The target is orotate phosphoribosyltransferase from a Marinimicrobia bacterium, possibly just one domain of it: MELRSIMEEYGAILKGHFILTSGRHSNIYLEKFRLLENPEMVDKIGEEIAKLIKRIEIDVVFGAAIGGILISYGAAKALKTRNVFAERVDGELKLRRGFKLNQGEKVLIVEDIITTGGSVEELLEIVKYYHAEVASVVCIADRTENGIDFGPNTKSLMRFPAITWKPENCPLCKKNEPLTSRGRTGK

The starting design is a 64-residue minibinder: MSLQERLEELEAEGMQVWEQFYYVAARLFRNPDDEEAKREFNRLMKRIDEVDDMIEEVKEKMAQ

Folding the sequences together gives this model.
């Protein structure tokens, strides 16, 4: 069964009229909780990630808490590597005490949904700080208009380019389609 | 027990600890204010670090 079909069956891909946290409107919303709450789905996502990068040597999987913990678990299990994660402390992503990246380690960075790539950029800086090597960056869903590029081995399991509008230009508002807010405020 | 057998035993424990940690992380993802889940999150983090250290110790001995 294709991953997209499974995501639709689990309600992770929602079509409608949504307000995003940016204030812009969209016709697609990705409900990542529906994917990550199910251990079997996390295992399957991890296996799909491992297939996608099977020719790339990985020593450690690295993600950002909390969603990235769930994804990195699945990927590291499939790749049979260790995994680590960063937590946001006073606005800054940091490795917890006891976690480290070793010089020269080949790092797989994982993310759930990339819209701007800001969190990935922060993780890249941590890898650089520890003198490890970014071997690959993989996200479940790439929402960027033109694709993601964090190096030669940047990949996504799926692409859902964001088609967004300002409220005054939203065609769904013009059609009077009911508006739904699903974003969380204050991360 | 051989060093290889000890390593396999530790790796199996690590997988079990990470599985427990997954469920706790999922609880916090659902409800960040779950105080019991926060305590378990921190306990399991410490255990993950301890198991990782033990694995590295065994690997160092195997390389000697």
């Amino acid at each position: 069964m294709e991953l997209r079909s499974i995501m639709e069956e689990y309600g992770a891909i929602l079509k409608g009229h949504f307000i995003l946290t940016s204030g812009r409107h969209s016709n697609i919303y990705l409900e990542k909780f529906r994917l990550l709450e199910n251990p079997e789905m996390v295992d399957k996502i991890g296996e799909e990630i491992a297939k996608l990068i099977k020719r790339i040597e990985i020593d450690v999987v690295f993600g950002a808490a909390i969603g990235g913990i769930l994804i990195s678990y699945g990927a590291a299990k499939a790749l049979k590597t260790r995994n680590v994660f960063a937590e946001r402390v006073d606005g800054e992503l940091k490795l917890r005490r006891g976690f480290k990246l070793n010089q020269g380690e080949k790092v797989l960075i994982v993310e759930d949904i990339i819209t701007t790539g800001g969190s990935v950029e922060e993780l890249l800086e941590i890898v650089k700080y520890y003198h490890a090597e970014v071997a690959s960056v993989v996200c479940i869903a790439d929402r960027t208009e033109n694709g993601i590029d964090f190096g030669p081995n940047t990949k996504s399991l799926m692409r859902f380019p964001a088609i967004t509008w300002k409220p005054e230009n939203c065609p769904l508002c013009k059609k009077n389609e009911p508006l739904t807010s699903r974003g969380r405020t204050g991360k | 027990m051989s060093l290889q057998e000890r390593l396999e035993e530790l790796e199996a424990e690590g997988m079990q600890v990470w599985e427990q940690f997954y469920y706790v992380a999922a609880r916090l993802f659902r409800n960040p204010d779950d105080e019991e889940a926060k305590r378990e999150f921190n306990r399991l983090m410490k255990r993950i670090d301890e198991v990782d250290d033990m694995i590295e110790e065994v690997k160092e001995k195997m390389a000697q």

The site combines helix, strand and loop. The binder's first helix lies against the target's Phe33, Leu36, Glu37 and Pro39, and a greasy stretch that includes Ile66, Ile69, Leu70 and Tyr73. Both binder helices touch the target's strand residue Phe85, and the second reaches the loop from Arg96 to Phe99. All structures and outcomes here are computed, and none has been checked by experiment. Each trial is compared with the current lead, which at first is the starting design.

Q: In the first helix, the binder's Trp18 rests against the target's Tyr73, Asn83 and Phe85. Is W18I predicted to weaken or strengthen binding?

A: Weaken it. The variant has no reliable placement on the target. A short, branched isoleucine probably cannot span the surface that the broad tryptophan ring covers.

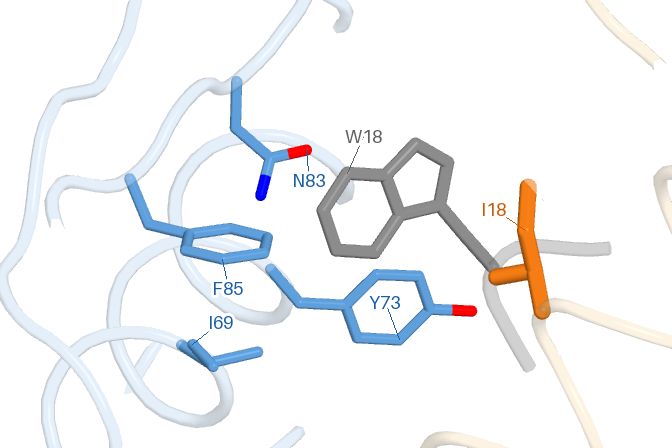
W18I beside the target's Ile69, Tyr73, Asn83 and Phe85, with the old side chain gray, the new one orange and target residues blue. Each close-up shows one of several predicted models, with close polar atoms joined by dashes; some don't hold up in repeat predictions, and the text doesn't count them.

Q: The binder's Asp49, in the second helix, touches the target's Gly98. Is D49E likely to harm predicted binding?

A: No, it is likely neutral, and the lead stands. Glutamate reaches the target's Arg97 as well as Gly98, but forms no salt bridge. The same charge on a longer side chain seems to add little.

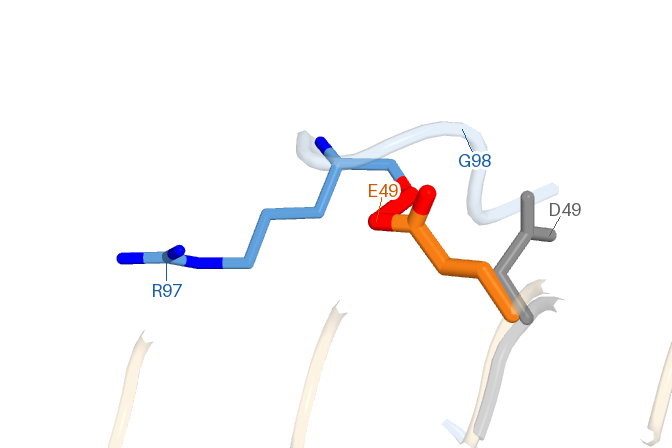
D49E with the target's Arg97 and Gly98.

Q: The binder's Glu19, in the first helix, only grazes the target's Tyr73. Would E19V be expected to make binding worse or better?

A: Worse, and the docking becomes uncertain. So faint a contact does not explain the loss. One possibility is that valine, which favors helices less than glutamate does, unsettles this part of the binder.

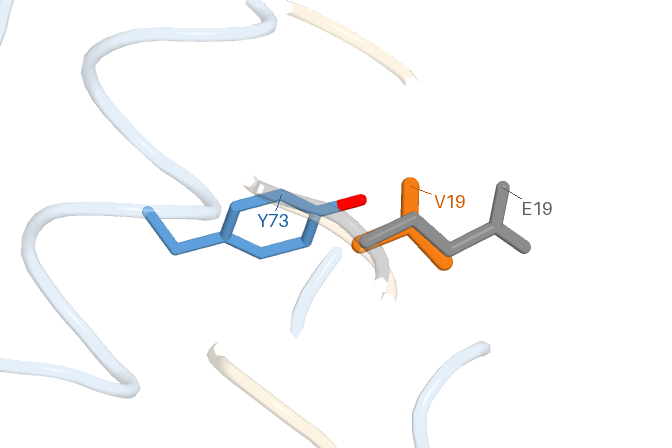
E19V overlaid on the lead's pose, near the target's Tyr73.

Q: Late in the first helix, the binder's Phe29 sits among the target's Lys32, Phe33, Leu36, Ile66 and Leu70. Could you assess whether F29R gives a better or a worse predicted binder?

A: A worse one, with no convincing bound arrangement. Arginine probably pays for bringing a charge into mostly nonpolar surroundings, close to the like charge of the target's Lys32.

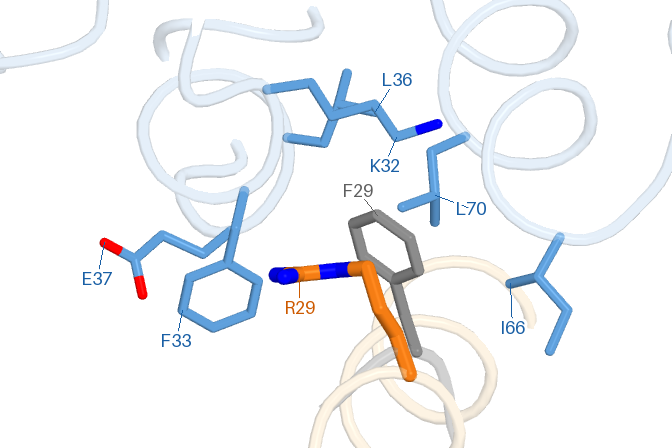
F29R overlaid on the lead's pose, among the target's Lys32, Phe33, Leu36, Glu37, Ile66 and Leu70.

Q: The binder's Phe21, in the first helix, presses on the target's Ile69 and Phe85. Does F21M weaken or strengthen modelled binding?

A: It strengthens it greatly, and this variant becomes the current lead. Met21 itself only brushes the target's Ile69, but other binder residues gain. Trp18 reaches the target's Phe99, Tyr22 hydrogen-bonds to the backbone of Glu37, and Ala25 meets Ile69. A slimmer, more flexible side chain may let the whole helix settle closer.

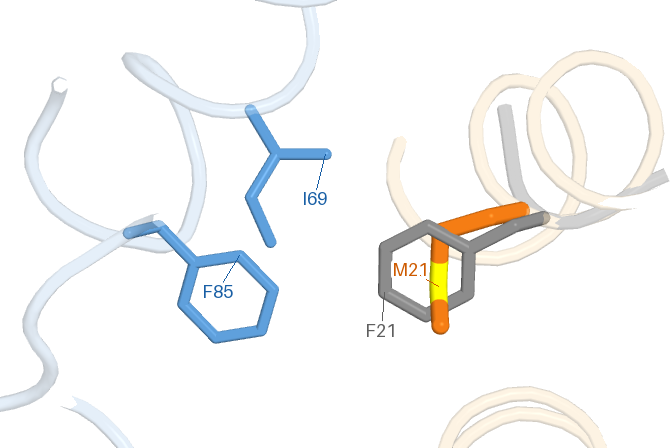
F21M with the target's Ile69 and Phe85.

Q: The binder's Arg30, in the first helix, lies against the target's Phe33 and forms a salt bridge with Glu37. Is R30V predicted to be harmful to binding?

A: Yes, severely so, and no dependable pose emerges. Valine has neither the length to lie along the ring nor a positive charge to complement the nearby acid, and both may matter.

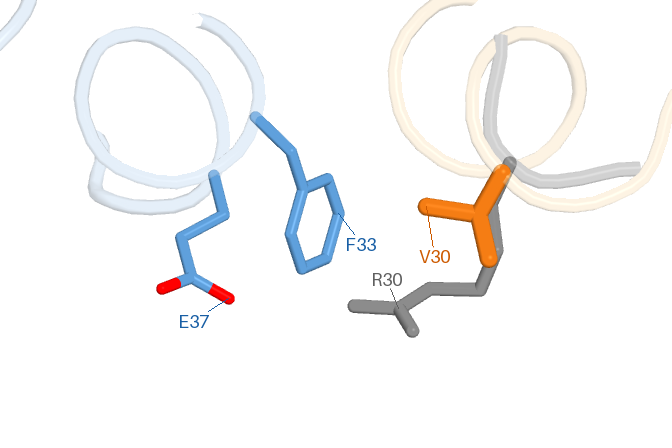
R30V with the target's Phe33 and Glu37.

Q: In the current lead, the binder's Phe29 contacts the target's Lys32, Phe33, Ile66, Gly67 and Leu70. Would F29M make predicted binding worse or better?

A: Better, and the replacement joins the lead. Met29 touches the target's Phe33, Ile66 and Gly67, while the binder's Ala26 now meets Phe33 too. Unlike arginine, methionine keeps the spot nonpolar, and it may adapt to the surface more easily than a rigid ring.

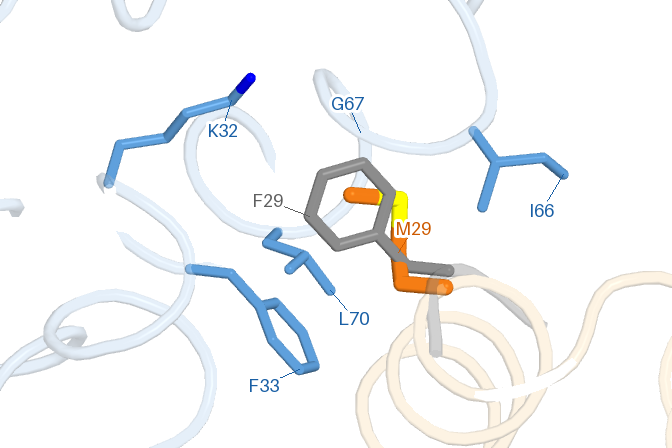
F29M among the target's Lys32, Phe33, Ile66, Gly67 and Leu70.

Q: In the first helix, the binder's Glu19 now rests on the target's Tyr73, and its Ala25 on Ile69. Does E19R/A25V yield a better or a worse predicted binder?

A: A much worse one. Arg19 makes no lasting contact, while Val25 touches the target's Ile69 and Leu70. The binder's Tyr22 gains a hydrogen bond to the backbone of the target's Asn38 but leaves Tyr73. The binder also loses Trp18's contact with the target's Phe99, and Glu56's salt bridge to the target's Lys100. Valine may wedge the helix outward, though either replacement could be responsible.

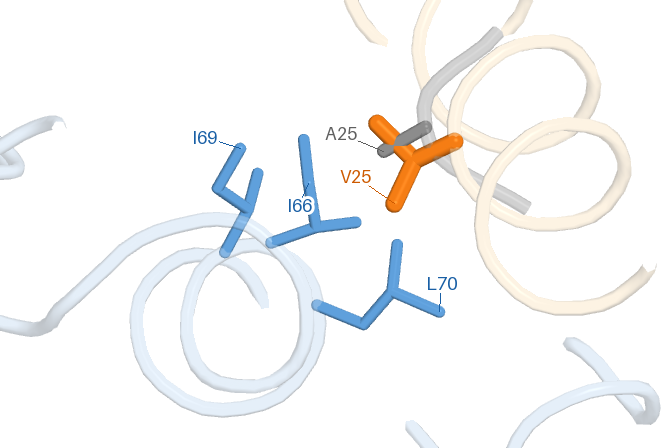
A25V with the target's Ile66, Ile69 and Leu70.

Q: The binder's Met15, in the first helix, leans on the target's Lys77. Is M15A expected to weaken or strengthen binding?

A: Neither; it holds steady and the lead is unchanged. Alanine keeps no consistent contact with the target, which suggests that this peripheral contact contributes little.

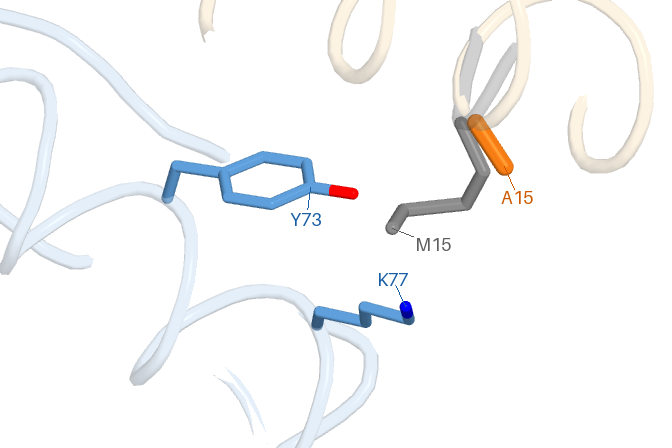
M15A near the target's Tyr73 and Lys77.

Q: The binder's Ala26, in the first helix, touches the target's Phe33, and its Asp49 touches Gly98. Is A26L/D49A likely to harm modelled binding?

A: No, it is likely beneficial, and both replacements are carried forward. Leu26 reaches the target's Phe33, Glu37 and Leu70, and Ala49 meets Gly98 and Phe99. The binder's Met21 picks up the target's Phe85, its Phe41 picks up Glu87, and its Asn42 hydrogen-bonds to Arg97. Meanwhile the binder's Trp18 and Tyr23 lose the target's Phe99 and Pro39, respectively. Filling space at 26 and removing a charge at 49 could each help, and this trial cannot separate them.

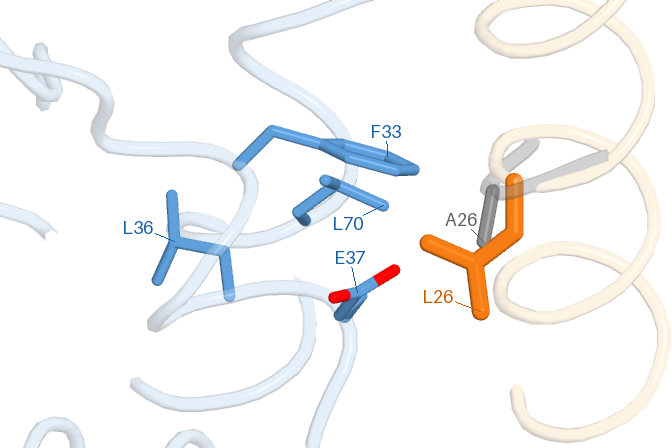
A26L with the target's Phe33, Leu36, Glu37 and Leu70.

Q: The binder's Tyr23, in the first helix, now only skims the target's Pro39. Would Y23K be expected to make binding worse or better?

A: Neither, so the lead keeps its tyrosine. Lysine finds no regular partner on the target. The position probably faces enough solvent to accept a charge.

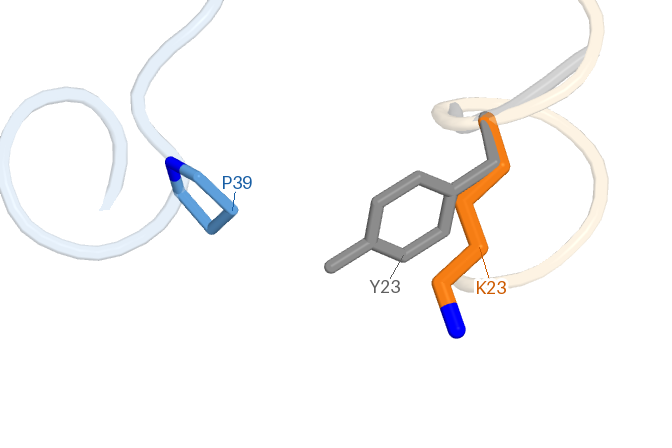
Y23K near the target's Pro39.

Q: The binder's Glu19 is again just grazing the target's Tyr73, and its Ala25 sits against Ile69. Could you assess whether E19V/A25S gives a better or a worse predicted binder?

A: A far worse one, and it docks differently. Val19 has no stable contact, while Ser25 hydrogen-bonds to the target's Asn27 and touches Ile163 and Trp165, outside the original site. A hydroxyl may suit the greasy Ile69 poorly, but E19V was already unfavorable alone, so serine's share is unclear.

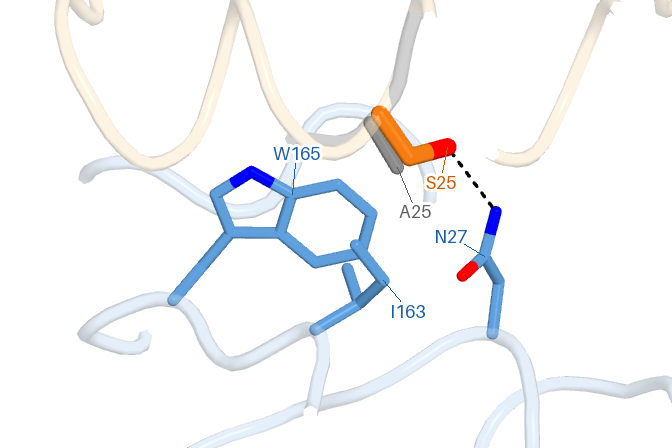
A25S with the target's Asn27, Ile163 and Trp165, the earlier binder overlaid on the variant's pose.

Q: The binder's Tyr22, in the first helix, nestles among the target's Pro39, Val42, Leu70 and Tyr73 and hydrogen-bonds to the backbone of Leu36 and Glu37. Does Y22F weaken or strengthen computed binding?

A: Neither, and the lead stands. Phenylalanine gives up the hydrogen bonds but keeps the packing, and the binder's Tyr23 regains the target's Pro39. The ring appears to matter more than its hydroxyl.

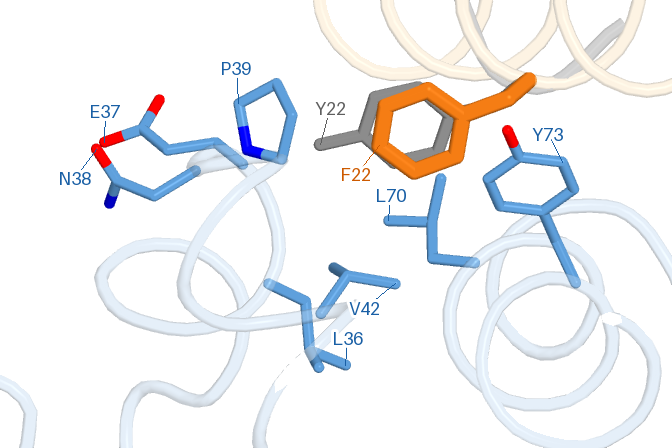
Y22F among the target's Leu36, Glu37, Asn38, Pro39, Val42, Leu70 and Tyr73.

Q: The binder's Leu26 contacts the target's Phe33, Glu37 and Leu70, while its Arg30 lies on Phe33 and pairs with Glu37. Is L26R/R30K predicted to harm binding?

A: No, it is about neutral, and neither replacement is kept. Arg26 touches the target's Phe33 and Glu37 and hydrogen-bonds to the Glu37 backbone, but misses Leu70. Lys30 stays on Phe33 without the salt bridge, and the binder's Phe41 loses the target's Glu87. That salt bridge thus seems dispensable, at least when long, positive side chains still cover the patch.

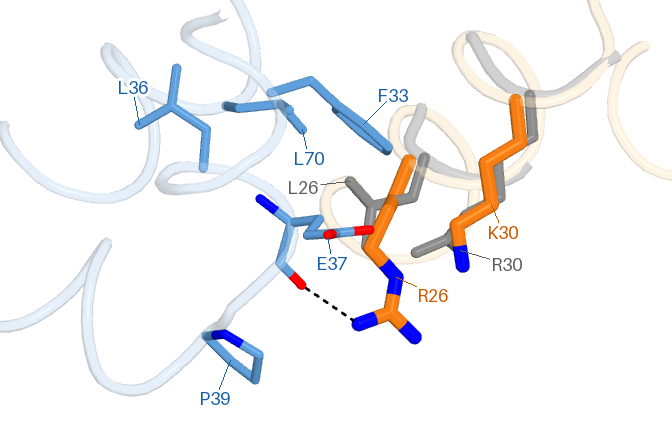
L26R/R30K with the target's Phe33, Leu36, Glu37, Pro39 and Leu70.

Q: The binder's Ala49 sits against the target's Gly98 and Phe99. Would A49S make modelled binding worse or better?

A: Neither, so alanine stays. Serine keeps those contacts and adds a hydrogen bond to the backbone of the target's Gly98. The bond may only repay the cost of taking the hydroxyl out of water.

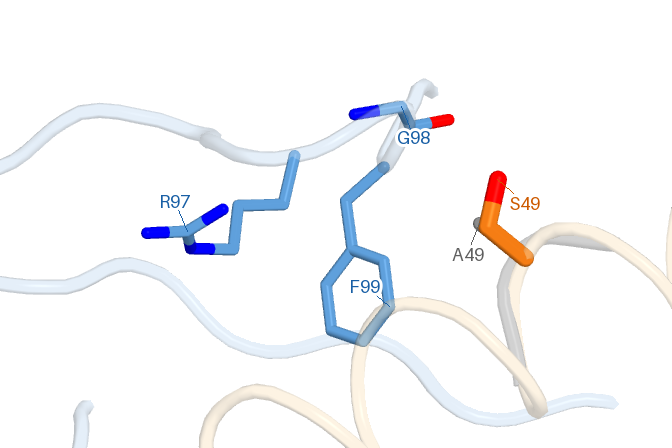
A49S with the target's Arg97, Gly98 and Phe99.

Q: The binder's Arg30 engages the target's Phe33 and Glu37, and its Phe41, in the second helix, meets Ile66, Ile69, Phe85 and Glu87. Does R30L/F41Y yield a better or a worse predicted binder?

A: A much worse one, with no trustworthy placement. Leucine removes the positive charge at 30, as valine did, which may be enough to explain the loss. Tyrosine could also crowd a hydroxyl into largely nonpolar packing, but it is never tested alone.

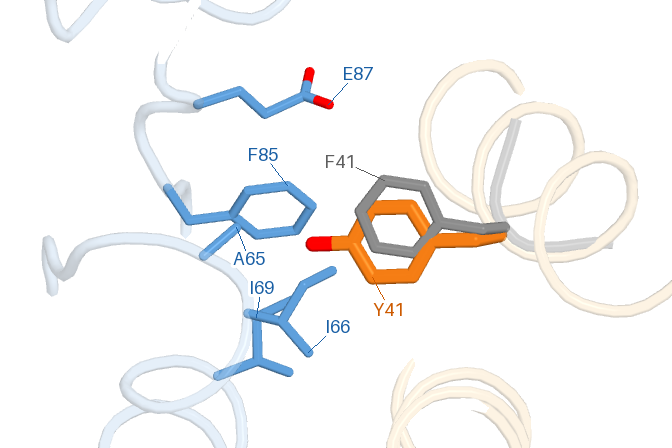
F41Y overlaid on the lead's pose, among the target's Ala65, Ile66, Ile69, Phe85 and Glu87.

The best design overall carries F21M/A26L/F29M/D49A, has a confidently modelled interface and is predicted to bind far better than the start: MSLQERLEELEAEGMQVWEQMYYVALRLMRNPDDEEAKREFNRLMKRIAEVDDMIEEVKEKMAQ

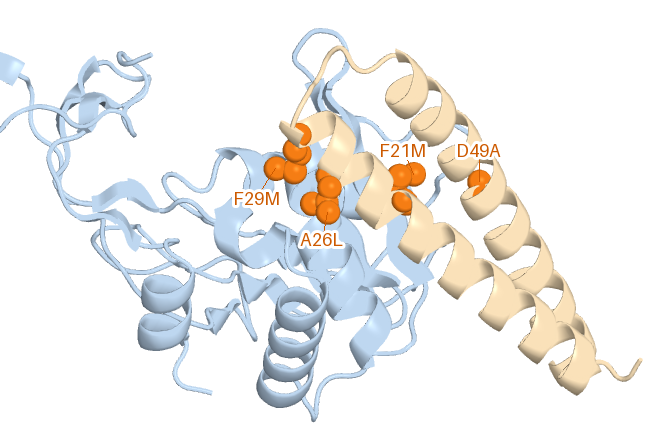
The whole final complex, with the target pale blue, the binder pale orange and side chains that differ from the start as orange spheres.

For this target, the predictions favor a closely fitted nonpolar face on the binder's first helix. That means a broad tryptophan at 18 against the target's Tyr73 and Phe85, and an aromatic ring at 22, with or without a hydroxyl, against Pro39, Val42 and Leu70. Flexible methionine is preferred to phenylalanine at binder positions 21 and 29. Position 26 accepts leucine beside the target's Phe33, and position 30 favors a long, positive side chain near Glu37.

On the second helix, the best model places the binder's Phe41 and Met45 on the target's Phe85, and its Ile48 and Ala49 on Phe99. The binder's Asp52 pairs with the target's Arg82, and its Asp53 and Glu56 with Lys100, although these salt bridges are never tested directly. Binder positions 15, 23 and 49 tolerate the single replacements tried.

The predictions argue against isoleucine at binder position 18, valine at 19, a positive charge at 29 and shorter nonpolar side chains at 30. Keeping Ala25 and Phe41 is the cautious choice, since their replacements fare poorly but appear only in pairs. An added hydrogen bond or contact does not by itself promise better predicted binding.